# Fitting an antibody to the helix and strands of a DUF1508 domain

This site asks a binder to handle two kinds of chemistry at once. A helix carries greasy valines and a phenylalanine right beside acidic side chains, and the neighbouring strands offer a similar mix along with backbone groups that can hydrogen bond. Covering the nonpolar patches can mean taking water away from the polar groups next door.

The target is a DUF1508 domain-containing protein from a Sphingobacteriales bacterium, and the binder is an antibody Fv. Every structure and outcome here is a computational prediction, and none comes from an assay.

Target sequence: MPIYRIVFANNTIVSCEEDTQNRPLNTDVYYEKDGQGRLMFAYIKAETFVEAVVMASDLMEQAAKSASLPSKERT

Starting design: VH: EVQLQQSGPELVKPGASVKISCKASGYIVIVYQTNWVKQSHGKSLEWIGDINDNTGKVSYNQKFKARATLTVDKSSSTAYMELRSLTSEDSAVYYCVKLVLNIKPFQLFAVWGTGTTVTVSS VL: DIVMTQSPASLAVSLGQRATISCRASKSKNPDRNLHVHWYQQKPGQPPKLLIYLASRLASGVPVRFSGSGSGTDFTLNIHPVEEEDVATYYCQHESRHKNTFGSGTKLEIK

Computed backbone of the complex, before any changes:
Amino acid sequence: MPIYRIVFANNTIVSCEEDTQNRPLNTDVYYEKDGQGRLMFAYIKAETFVEAVVMASDLMEQAAKSASLPSKERT
Amino acid sequence: EVQLQQSGPELVKPGASVKISCKASGYIVIVYQTNWVKQSHGKSLEWIGDINDNTGKVSYNQKFKARATLTVDKSSSTAYMELRSLTSEDSAVYYCVKLVLNIKPFQLFAVWGTGTTVTVSS
Amino acid sequence: DIVMTQSPASLAVSLGQRATISCRASKSKNPDRNLHVHWYQQKPGQPPKLLIYLASRLASGVPVRFSGSGSGTDFTLNIHPVEEEDVATYYCQHESRHKNTFGSGTKLEIK
């Protein structure tokens, strides 16, 4: 199954391209956040480009909801 | 909203080439991939290929691979398709299709260009 | 290559009724994950417009009377209730890693 590399910036998807480095993934989605909890990049197992972009947009929406949770862990 | 303006109609002779432009304009959007699609009169749609707008990496339908070249000028938000060695069977409307992300709400959609009619006549 | 067989080729429906359009993929690469079908509407003299992506997701600005379903090899576009503005040709598309394939189209008319 192809793996797509997604780059995020300013709460949007900046790029999506198929990863050619044969990176092994243990999960369908791997991602990293910065120190402010914003998504930096993701590696996503998907069969098509549209599927990958949609999974990345769902991840962004999920991250946005987490950032709006009570700020007990940051305040 | 995003609009894709394509170059005007082309009337050319067999054996010639055409280069069709597709310029994105409107509200600030991120374009991830540009697809090119052929529609012959009275016939279904046929995918020619796609290009990653960020990296320039291209995938072609094998039917067109020898004759088509896709490029992107990111600085002008314009994608191009060149089709060479034209025959009468290439007479069609050609569309660019760009995948874009709406930020509010987060929603993927595809924007189709205005279409470019190519007529190949002897 | 995957062939998309679209049916019917034309369809006449009374206003307010249900229109049902089918697409069948010639094979399923991964039955549990084969949701890579998109639906388009093309009104006369206009470019196509995306209605449904990934089998069932409604595109931005598309009325909820449009819906998509299916998995594996069988996919369906439903329009209910049909309105006058829905007179168009409808296409399914299968997206794959290295090739996209369109159905032959279904022309919807009002009875």
């Amino acid at each position: 199954m192809p793996i797509y590399r997604i780059v995020f910036a300013n709460n949007t998807i900046v790029s999506c391209e198929e990863d050619t480095q044969n990176r092994p993934l243990n999960t369908d989605v791997y991602y990293e956040k910065d120190g402010q909890g914003r998504l930096m990049f993701a590696y996503i197992k998907a069969e098509t480009f549209v599927e990958a972009v949609v999974m990345a947009s769902d991840l962004m929406e999920q991250a946005a909801k987490s950032a709006s949770l009570p700020s007990k862990e940051r305040t | 909203e995003v609009q894709l303006q394509q170059s005007g109609p082309e009337l050319v002779k067999p054996g010639a080439s055409v280069k069709i432009s597709c310029k994105a304009s409107g509200y600030i959007v991120i374009v991830y991939q540009t697809n090119w699609v052929k529609q012959s009169h009275g016939k279904s749609l046929e995918w020619i290929g796609d290009i990653n707008d960020n990296t320039g990496k291209v995938s072609y339908n094998q039917k067109f691979k020898a004759r088509a070249t896709l490029t992107v000028d990111k600085s002008s938000s314009t994608a191009y398709m060149e089709l060479r060695s034209l025959t009468s069977e290439d007479s069609a409307v050609y569309y660019c299709v760009k995948l874009v992300l709406n930020i509010k709400p987060f929603q993927l959609f595809a924007v189709w260009g205005t279409g470019t009619t190519v007529t190949v006549s002897s | 290559d995957i062939v998309m067989t679209q049916s019917p080729a034309s369809l006449a429906v009374s206003l307010g009724q249900r229109a049902t359009i089918s697409c069948r993929a010639s094979k399923s690469k991964n039955p549990d994950r084969n949701l890579h079908v998109h639906w388009y509407q093309q009104k006369p003299g206009q470019p196509p417009k995306l209605l449904i992506y990934l089998a069932s997701r409604l595109a931005s600005g598309v009325p909820v009377r449009f819906s998509g379903s299916g998995s594996g090899t069988d996919f369906t576009l439903n329009i209910h209730p049909v309105e006058e503005e829905d007179v168009a040709t409808y296409y399914c598309q299968h997206e794959s890693r290295h090739k996209n394939t369109f159905g032959s189209g279904t022309k919807l008319e009002i009875k």

Binder residues carry HC or LC for heavy or light chain, numbered sequentially along each chain, and unprefixed residues are the target's. A script chooses the replacements. Each variant is built on the baseline, the best design so far, and compared with it.

## 1. What does the hydroxyl of HC Y32 contribute?

HC Y32F removes the hydroxyl from a CDR-H1 tyrosine that hydrogen bonds to the I13 backbone and packs against I13 and F49. Predicted binding is about the same, so the baseline stays. Phenylalanine loses the bond but adds contact with S15 and V53, which may compensate.

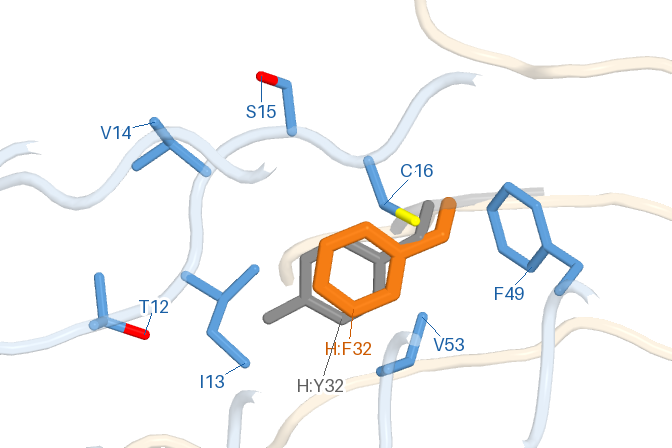
HC Y32F near target I13, S15, F49 and V53, with the old side chain gray, the new one orange and target residues blue. In every panel, a dashed line is a polar contact in that particular model; the text follows the consensus of the predictions, so the two can differ.

## 2. What happens when three amides are exchanged?

HC Q33Y and LC N30T change CDR1 residues that pack on F49 and hydrogen bond to E47, respectively. HC N52D changes a CDR-H2 asparagine bonded to the C16 backbone.

Predicted binding is weaker, and the variant is dropped. The pose shifts, none of the new residues holds a steady contact, and HC Y32 lets go of I13. Lost hydrogen bonds are a plausible cause, though no single replacement can be blamed.

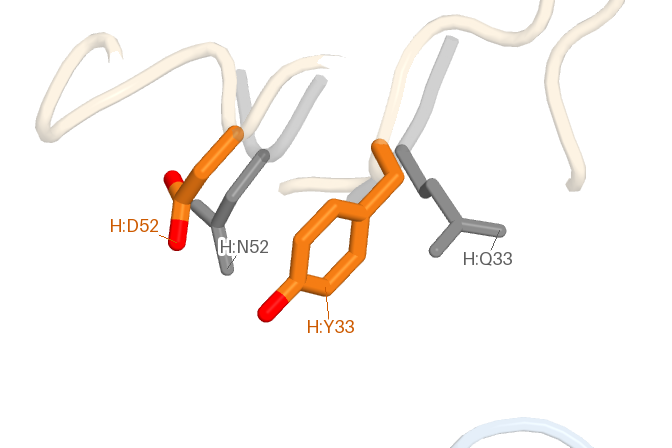
HC N52D and HC Q33Y, with the old binder laid onto the new pose and no target residue close enough to draw.

## 3. How does the interface respond to a shift in charge?

HC F106E puts an acid in CDR-H3, where phenylalanine packs on M60 and E61. LC R33H replaces a CDR-L1 arginine that touches M1 and E47 and forms salt bridges with D28 and E51. LC R57Y replaces a CDR-L2 arginine that lies against V54 and pairs with D58.

The baseline holds, as predicted binding is weaker. The variant has no reliable placement on the target, so its contacts cannot be read. Removing positive charge and adding negative charge probably suits this acidic surface poorly.

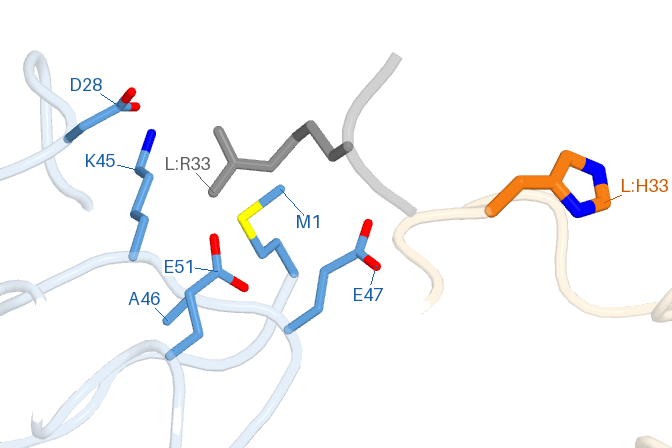
LC R33H near target M1, D28, E47 and E51, with the variant laid onto the baseline's pose.

## 4. How does phenylalanine compare with arginine at LC 57?

LC R57F alone changes the arginine that touches V54 and pairs with D58. The result is weaker predicted binding, and arginine stays. The ring finds no lasting contact, and HC I30 loses V14. Arginine likely fits because it offers both a nonpolar stem for valine and a charged tip for aspartate.

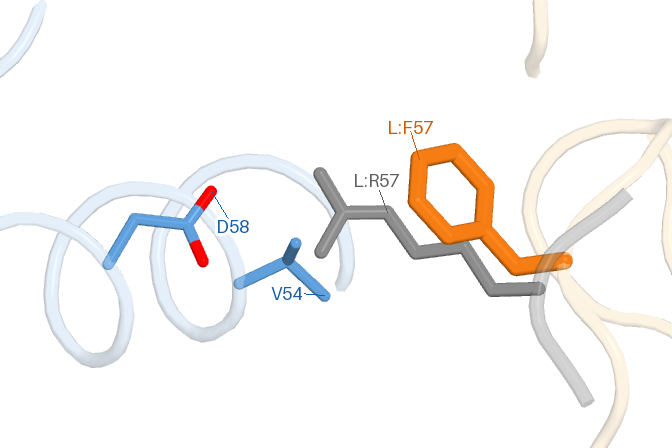
LC R57F beside target V54 and D58.

## 5. What do tyrosines do along the helix?

LC R57Y again replaces the partner of V54 and D58. LC E95Y changes a CDR-L3 glutamate that packs on T48 and V50, hydrogen bonding to T48 and the V50 backbone. HC K57Q changes a CDR-H2 lysine that grazes T20.

This variant is set aside with weaker predicted binding. LC Y57 still touches V54 and LC Y95 touches T48, but the salt bridge and hydrogen bonds are gone, and packing apparently cannot replace them. HC Q57 makes no steady contact, while HC Y32 loses I13 and HC Q33 loses F49.

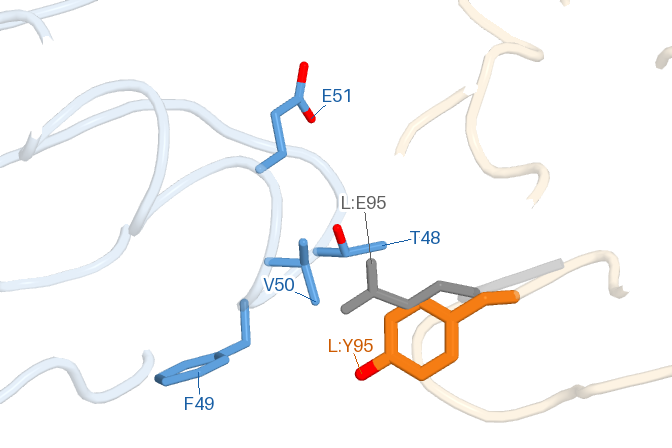
LC E95Y near target T48, F49, V50 and E51.

## 6. How particular are the nonpolar contacts?

HC L99K and HC I103V alter CDR-H3 residues resting on F49 and T12, respectively. LC L54F enlarges a CDR-L2 leucine lying across V50, E51 and V54.

Predicted binding hardly moves, and the baseline is retained. LC F54 covers the same residues, HC K99 packs on V50, and HC V103 falls out of contact. Elsewhere, HC I30 reaches I13 and HC L101 reaches V53, perhaps offsetting losses such as the bond from LC N30 to E47.

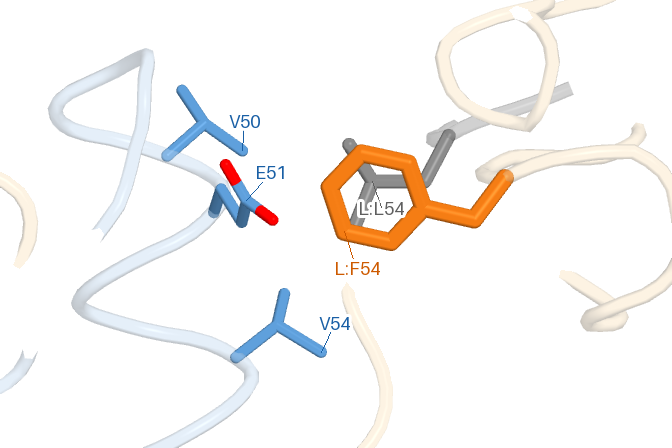
LC L54F against target V50, E51 and V54.

## 7. Ring or amide at HC 106?

HC F106Q replaces the ring that packs on M60 and E61. Predicted binding is stronger, and this becomes the baseline. Glutamine only brushes S57 and E61, while HC L99 gains V53, so the contacts explain little. A neutral polar group may be an easier neighbour for E61 than a greasy ring or another acid.

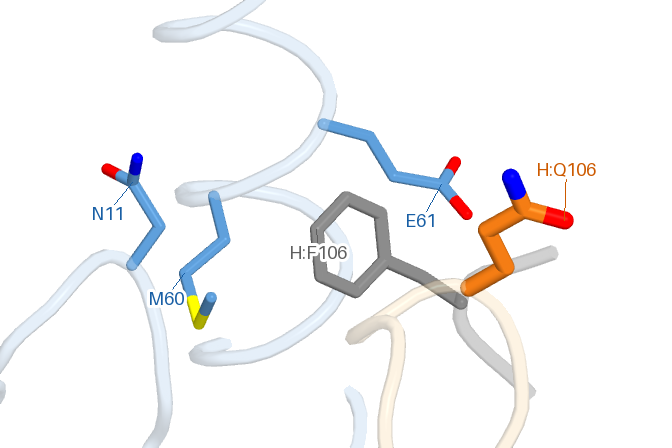
HC F106Q near target N11, M60 and E61.

## 8. What follows from moving prolines and shrinking a histidine?

HC L108P changes a CDR-H3 leucine on V53 and V54. In CDR-L1, LC P31K replaces a proline with no steady contact, and LC H36N replaces a histidine that packs on E47, T48 and E51 and hydrogen bonds to E51.

Together they give stronger predicted binding, and all are carried forward. HC P108 covers V50, V53 and V54, LC N36 hydrogen bonds to both T48 and E51, and LC K31 stays unengaged. The pose also shifts: HC Y32 trades I13 for Y4 and E17, HC N52 bonds to E17, and HC Q33 leaves F49. Compact side chains may seat the helix better, but the credit belongs to the set.

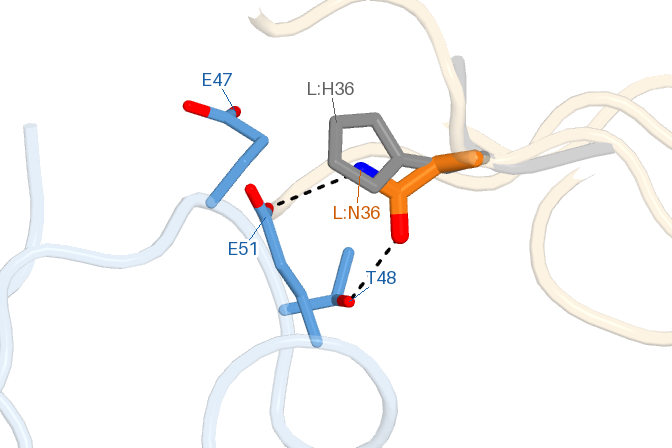
LC H36N beside target E47, T48 and E51.

## 9. How do tryptophans fit in CDR-H3?

HC V100W enlarges a valine that just reaches F49. HC Q106W replaces the glutamine, which now packs on T12 and I13 and hydrogen bonds to the I13 backbone. LC E95Q neutralizes the glutamate against T48.

Predicted binding is far weaker, leaving the baseline in place. No dependable pose emerges. The bulky rings may crowd the interface, though their effect cannot be separated from that of LC E95Q.

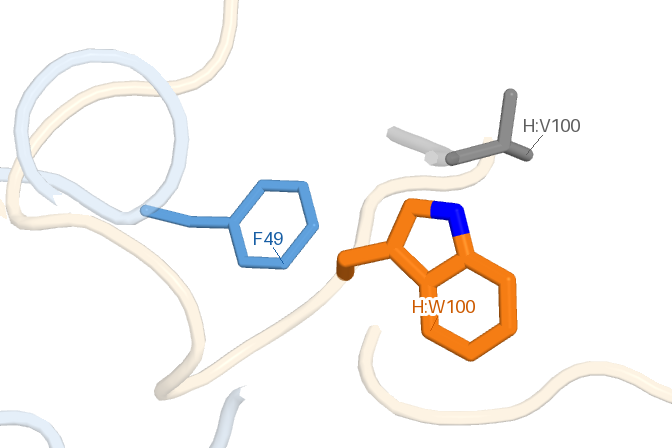
HC V100W near target F49, with the variant laid onto the baseline's pose.

## 10. What do changes in CDR-L1 and CDR-L3 do together?

LC D32A and LC N34Y replace CDR-L1 residues with no steady target contact. LC R97H changes a CDR-L3 arginine that packs on P2, pairs with E18 and bonds to E47 through its own backbone.

The combination makes predicted binding stronger and becomes the baseline. LC Y34 lies along E51, V54 and M55, hydrogen bonding to D58 and, through its backbone, to E51. LC H97 keeps P2 and E47, and both packs against and hydrogen bonds to E18. LC A32 skims M1, E47 and E51.

Nearby, LC K29 pairs with E47, and LC R33 leaves M1 for M55 and a backbone bond to E51. Wider helix coverage and the removal of an acid facing acids could both help, but neither is tested alone.

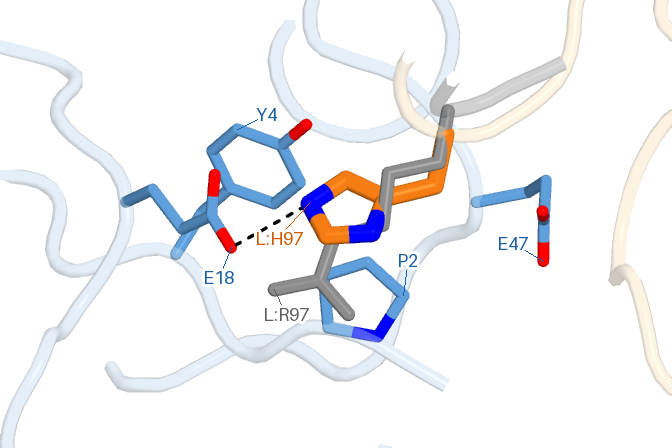
LC R97H among target P2, Y4, E18 and E47.

## 11. Leucine or histidine against I13?

HC L101H changes a CDR-H3 leucine packed on I13. Predicted binding comes out weaker, so leucine remains. Histidine touches both I13 and V53, while HC Q106 loses its packing on I13 and gains a bond to the N11 backbone. Burying a polar ring between nonpolar side chains probably costs more than the added contact returns.

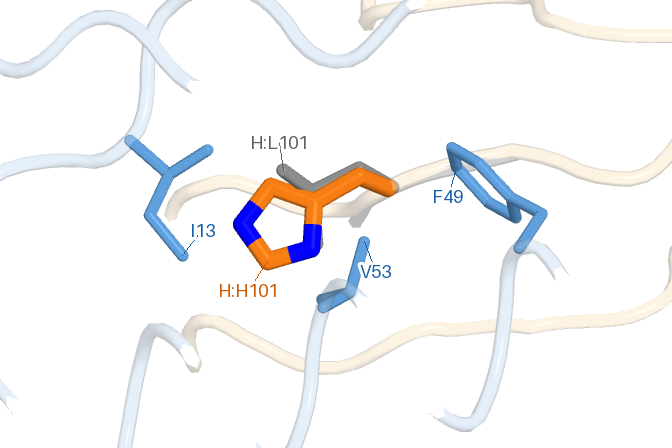
HC L101H near target I13, F49 and V53.

## 12. What does a flexible side chain do at HC 99?

HC L99M replaces the leucine on F49. Predicted binding is essentially unchanged, as is the baseline. Methionine makes only glancing contact with F49 and V50. Together with the earlier lysine variant, this suggests a tolerant position.

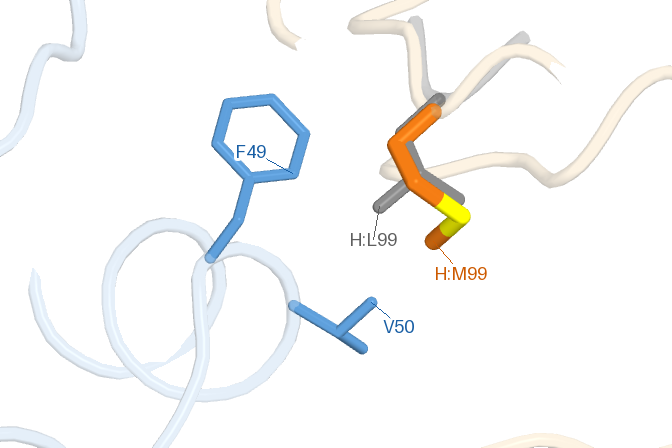
HC L99M near target F49 and V50.

## 13. Does a hydroxyl matter at LC 32?

LC A32S changes the alanine that skims M1, E47 and E51. There is no real difference in predicted binding, and alanine stays. Serine makes the same light contacts, so its hydroxyl seems to add little.

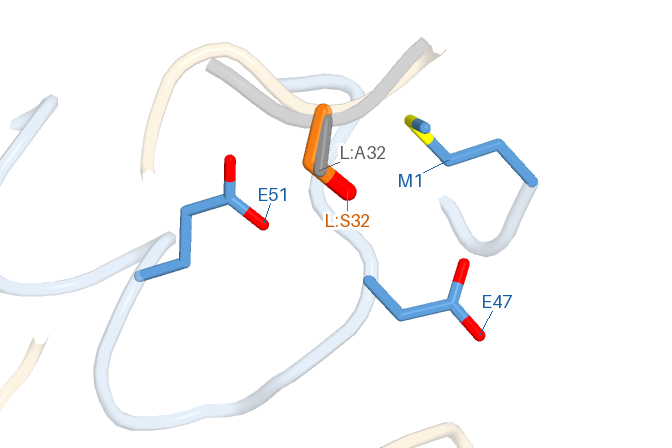
LC A32S near target M1, E47 and E51.

## 14. How does methionine compare at LC 97?

LC H97M replaces the histidine that touches P2 and hydrogen bonds to E18 and E47. With weaker predicted binding, the variant is not kept. Only the P2 contact survives. Methionine's side chain cannot donate a hydrogen bond to E18, and losing that anchor may also loosen the backbone from E47.

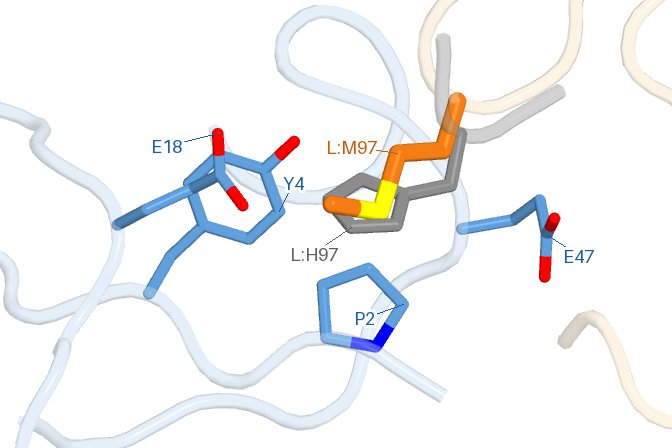
LC H97M among target P2, Y4, E18 and E47.

## 15. Arginine or lysine at LC 33?

LC R33K changes the residue that packs on M55 and bonds to E51 through its backbone. Predicted binding stays level, and the baseline keeps arginine. Lysine preserves both contacts, likely because neither needs arginine's particular tip.

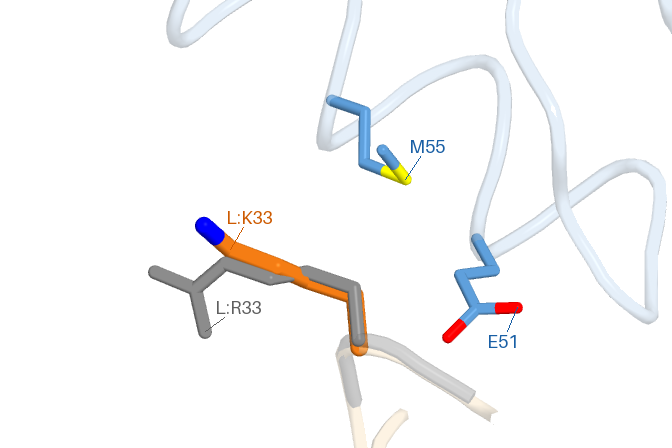
LC R33K beside target E51 and M55.

## 16. What happens when rings are removed and added?

HC Y32K replaces the tyrosine on Y4, E17 and F49. HC P108L restores leucine where proline covers V50, V53 and V54. LC A32Y enlarges the alanine grazing M1, E47 and E51.

Predicted binding is weaker, and none is adopted. HC K32 retains only E17 and HC L108 only V50, although LC Y32 packs on and bonds to E47. HC I30 and HC V31 gain contacts, but the bonds from HC N52 to E17 and LC R33 to E51 disappear. Thinner packing on the helix may be part of the cost.

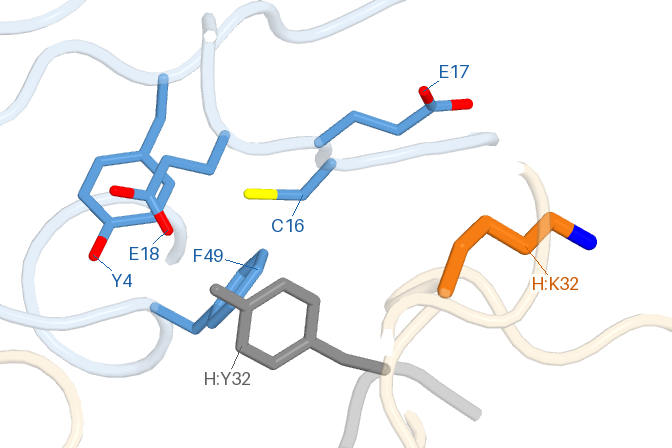
HC Y32K near target Y4, C16, E17, E18 and F49.

## 17. How do similarly sized side chains compare?

HC Q106L changes the glutamine that packs on T12 and I13 and bonds to the I13 backbone. LC L54I changes the leucine across V50, E51 and V54. LC H97Q replaces the histidine engaging P2, E18 and E47.

The baseline stands, because predicted binding is weaker. HC L106 packs on I13 and M60 without a hydrogen bond, LC I54 loses V54, and LC Q97 holds only P2. The backbone bonds from LC R33 and LC Y34 to E51 also go. These polar losses likely matter, though blame cannot be divided among the replacements.

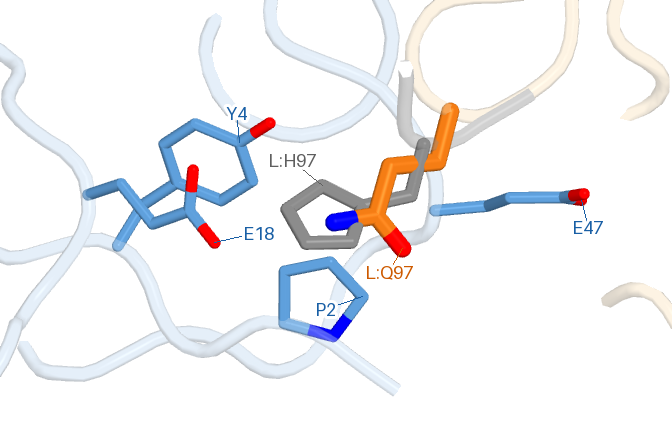
LC H97Q among target P2, Y4, E18 and E47.

## What this target wants

The best design is variant 10, which carries HC F106Q, HC L108P, LC P31K, LC D32A, LC N34Y, LC H36N and LC R97H. Its interface is modelled with confidence, and its predicted binding is far stronger than the starting design's.

Final design: VH: EVQLQQSGPELVKPGASVKISCKASGYIVIVYQTNWVKQSHGKSLEWIGDINDNTGKVSYNQKFKARATLTVDKSSSTAYMELRSLTSEDSAVYYCVKLVLNIKPQQPFAVWGTGTTVTVSS VL: DIVMTQSPASLAVSLGQRATISCRASKSKNKARYLNVHWYQQKPGQPPKLLIYLASRLASGVPVRFSGSGSGTDFTLNIHPVEEEDVATYYCQHESHHKNTFGSGTKLEIK

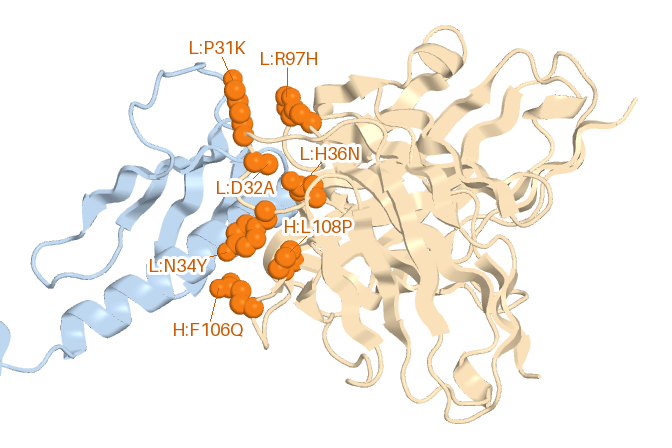
The whole final complex, with the target pale blue, the binder pale orange and side chains that differ from the start as orange spheres.

The predictions favor nonpolar cover for the greasy patches: leucine at HC 101 on I13, an aromatic ring at HC 32 on F49, and HC P108 and LC L54 over the helix valines.

Around that cover, they favor hydrogen-bonding side chains: HC Q106 at the I13 backbone, HC N52 and HC N54 at E17, LC H97 at E18, LC N36 at T48 and E51, and LC Y34 along the helix to D58. Single replacements support HC Q106, HC L101, LC H97 and LC R57, although the last keeps only its V54 contact in the final model. Evidence for the rest is less direct.

HC 99 appears forgiving, LC 32 accepts alanine or serine, and LC 33 takes either long basic residue. The predictions disfavor trading the polar contacts at LC 57 or LC 97 for nonpolar side chains, or putting a polar ring at HC 101. More tentatively, they argue against tryptophans at HC 100 and HC 106 and extra negative charge facing this acidic site.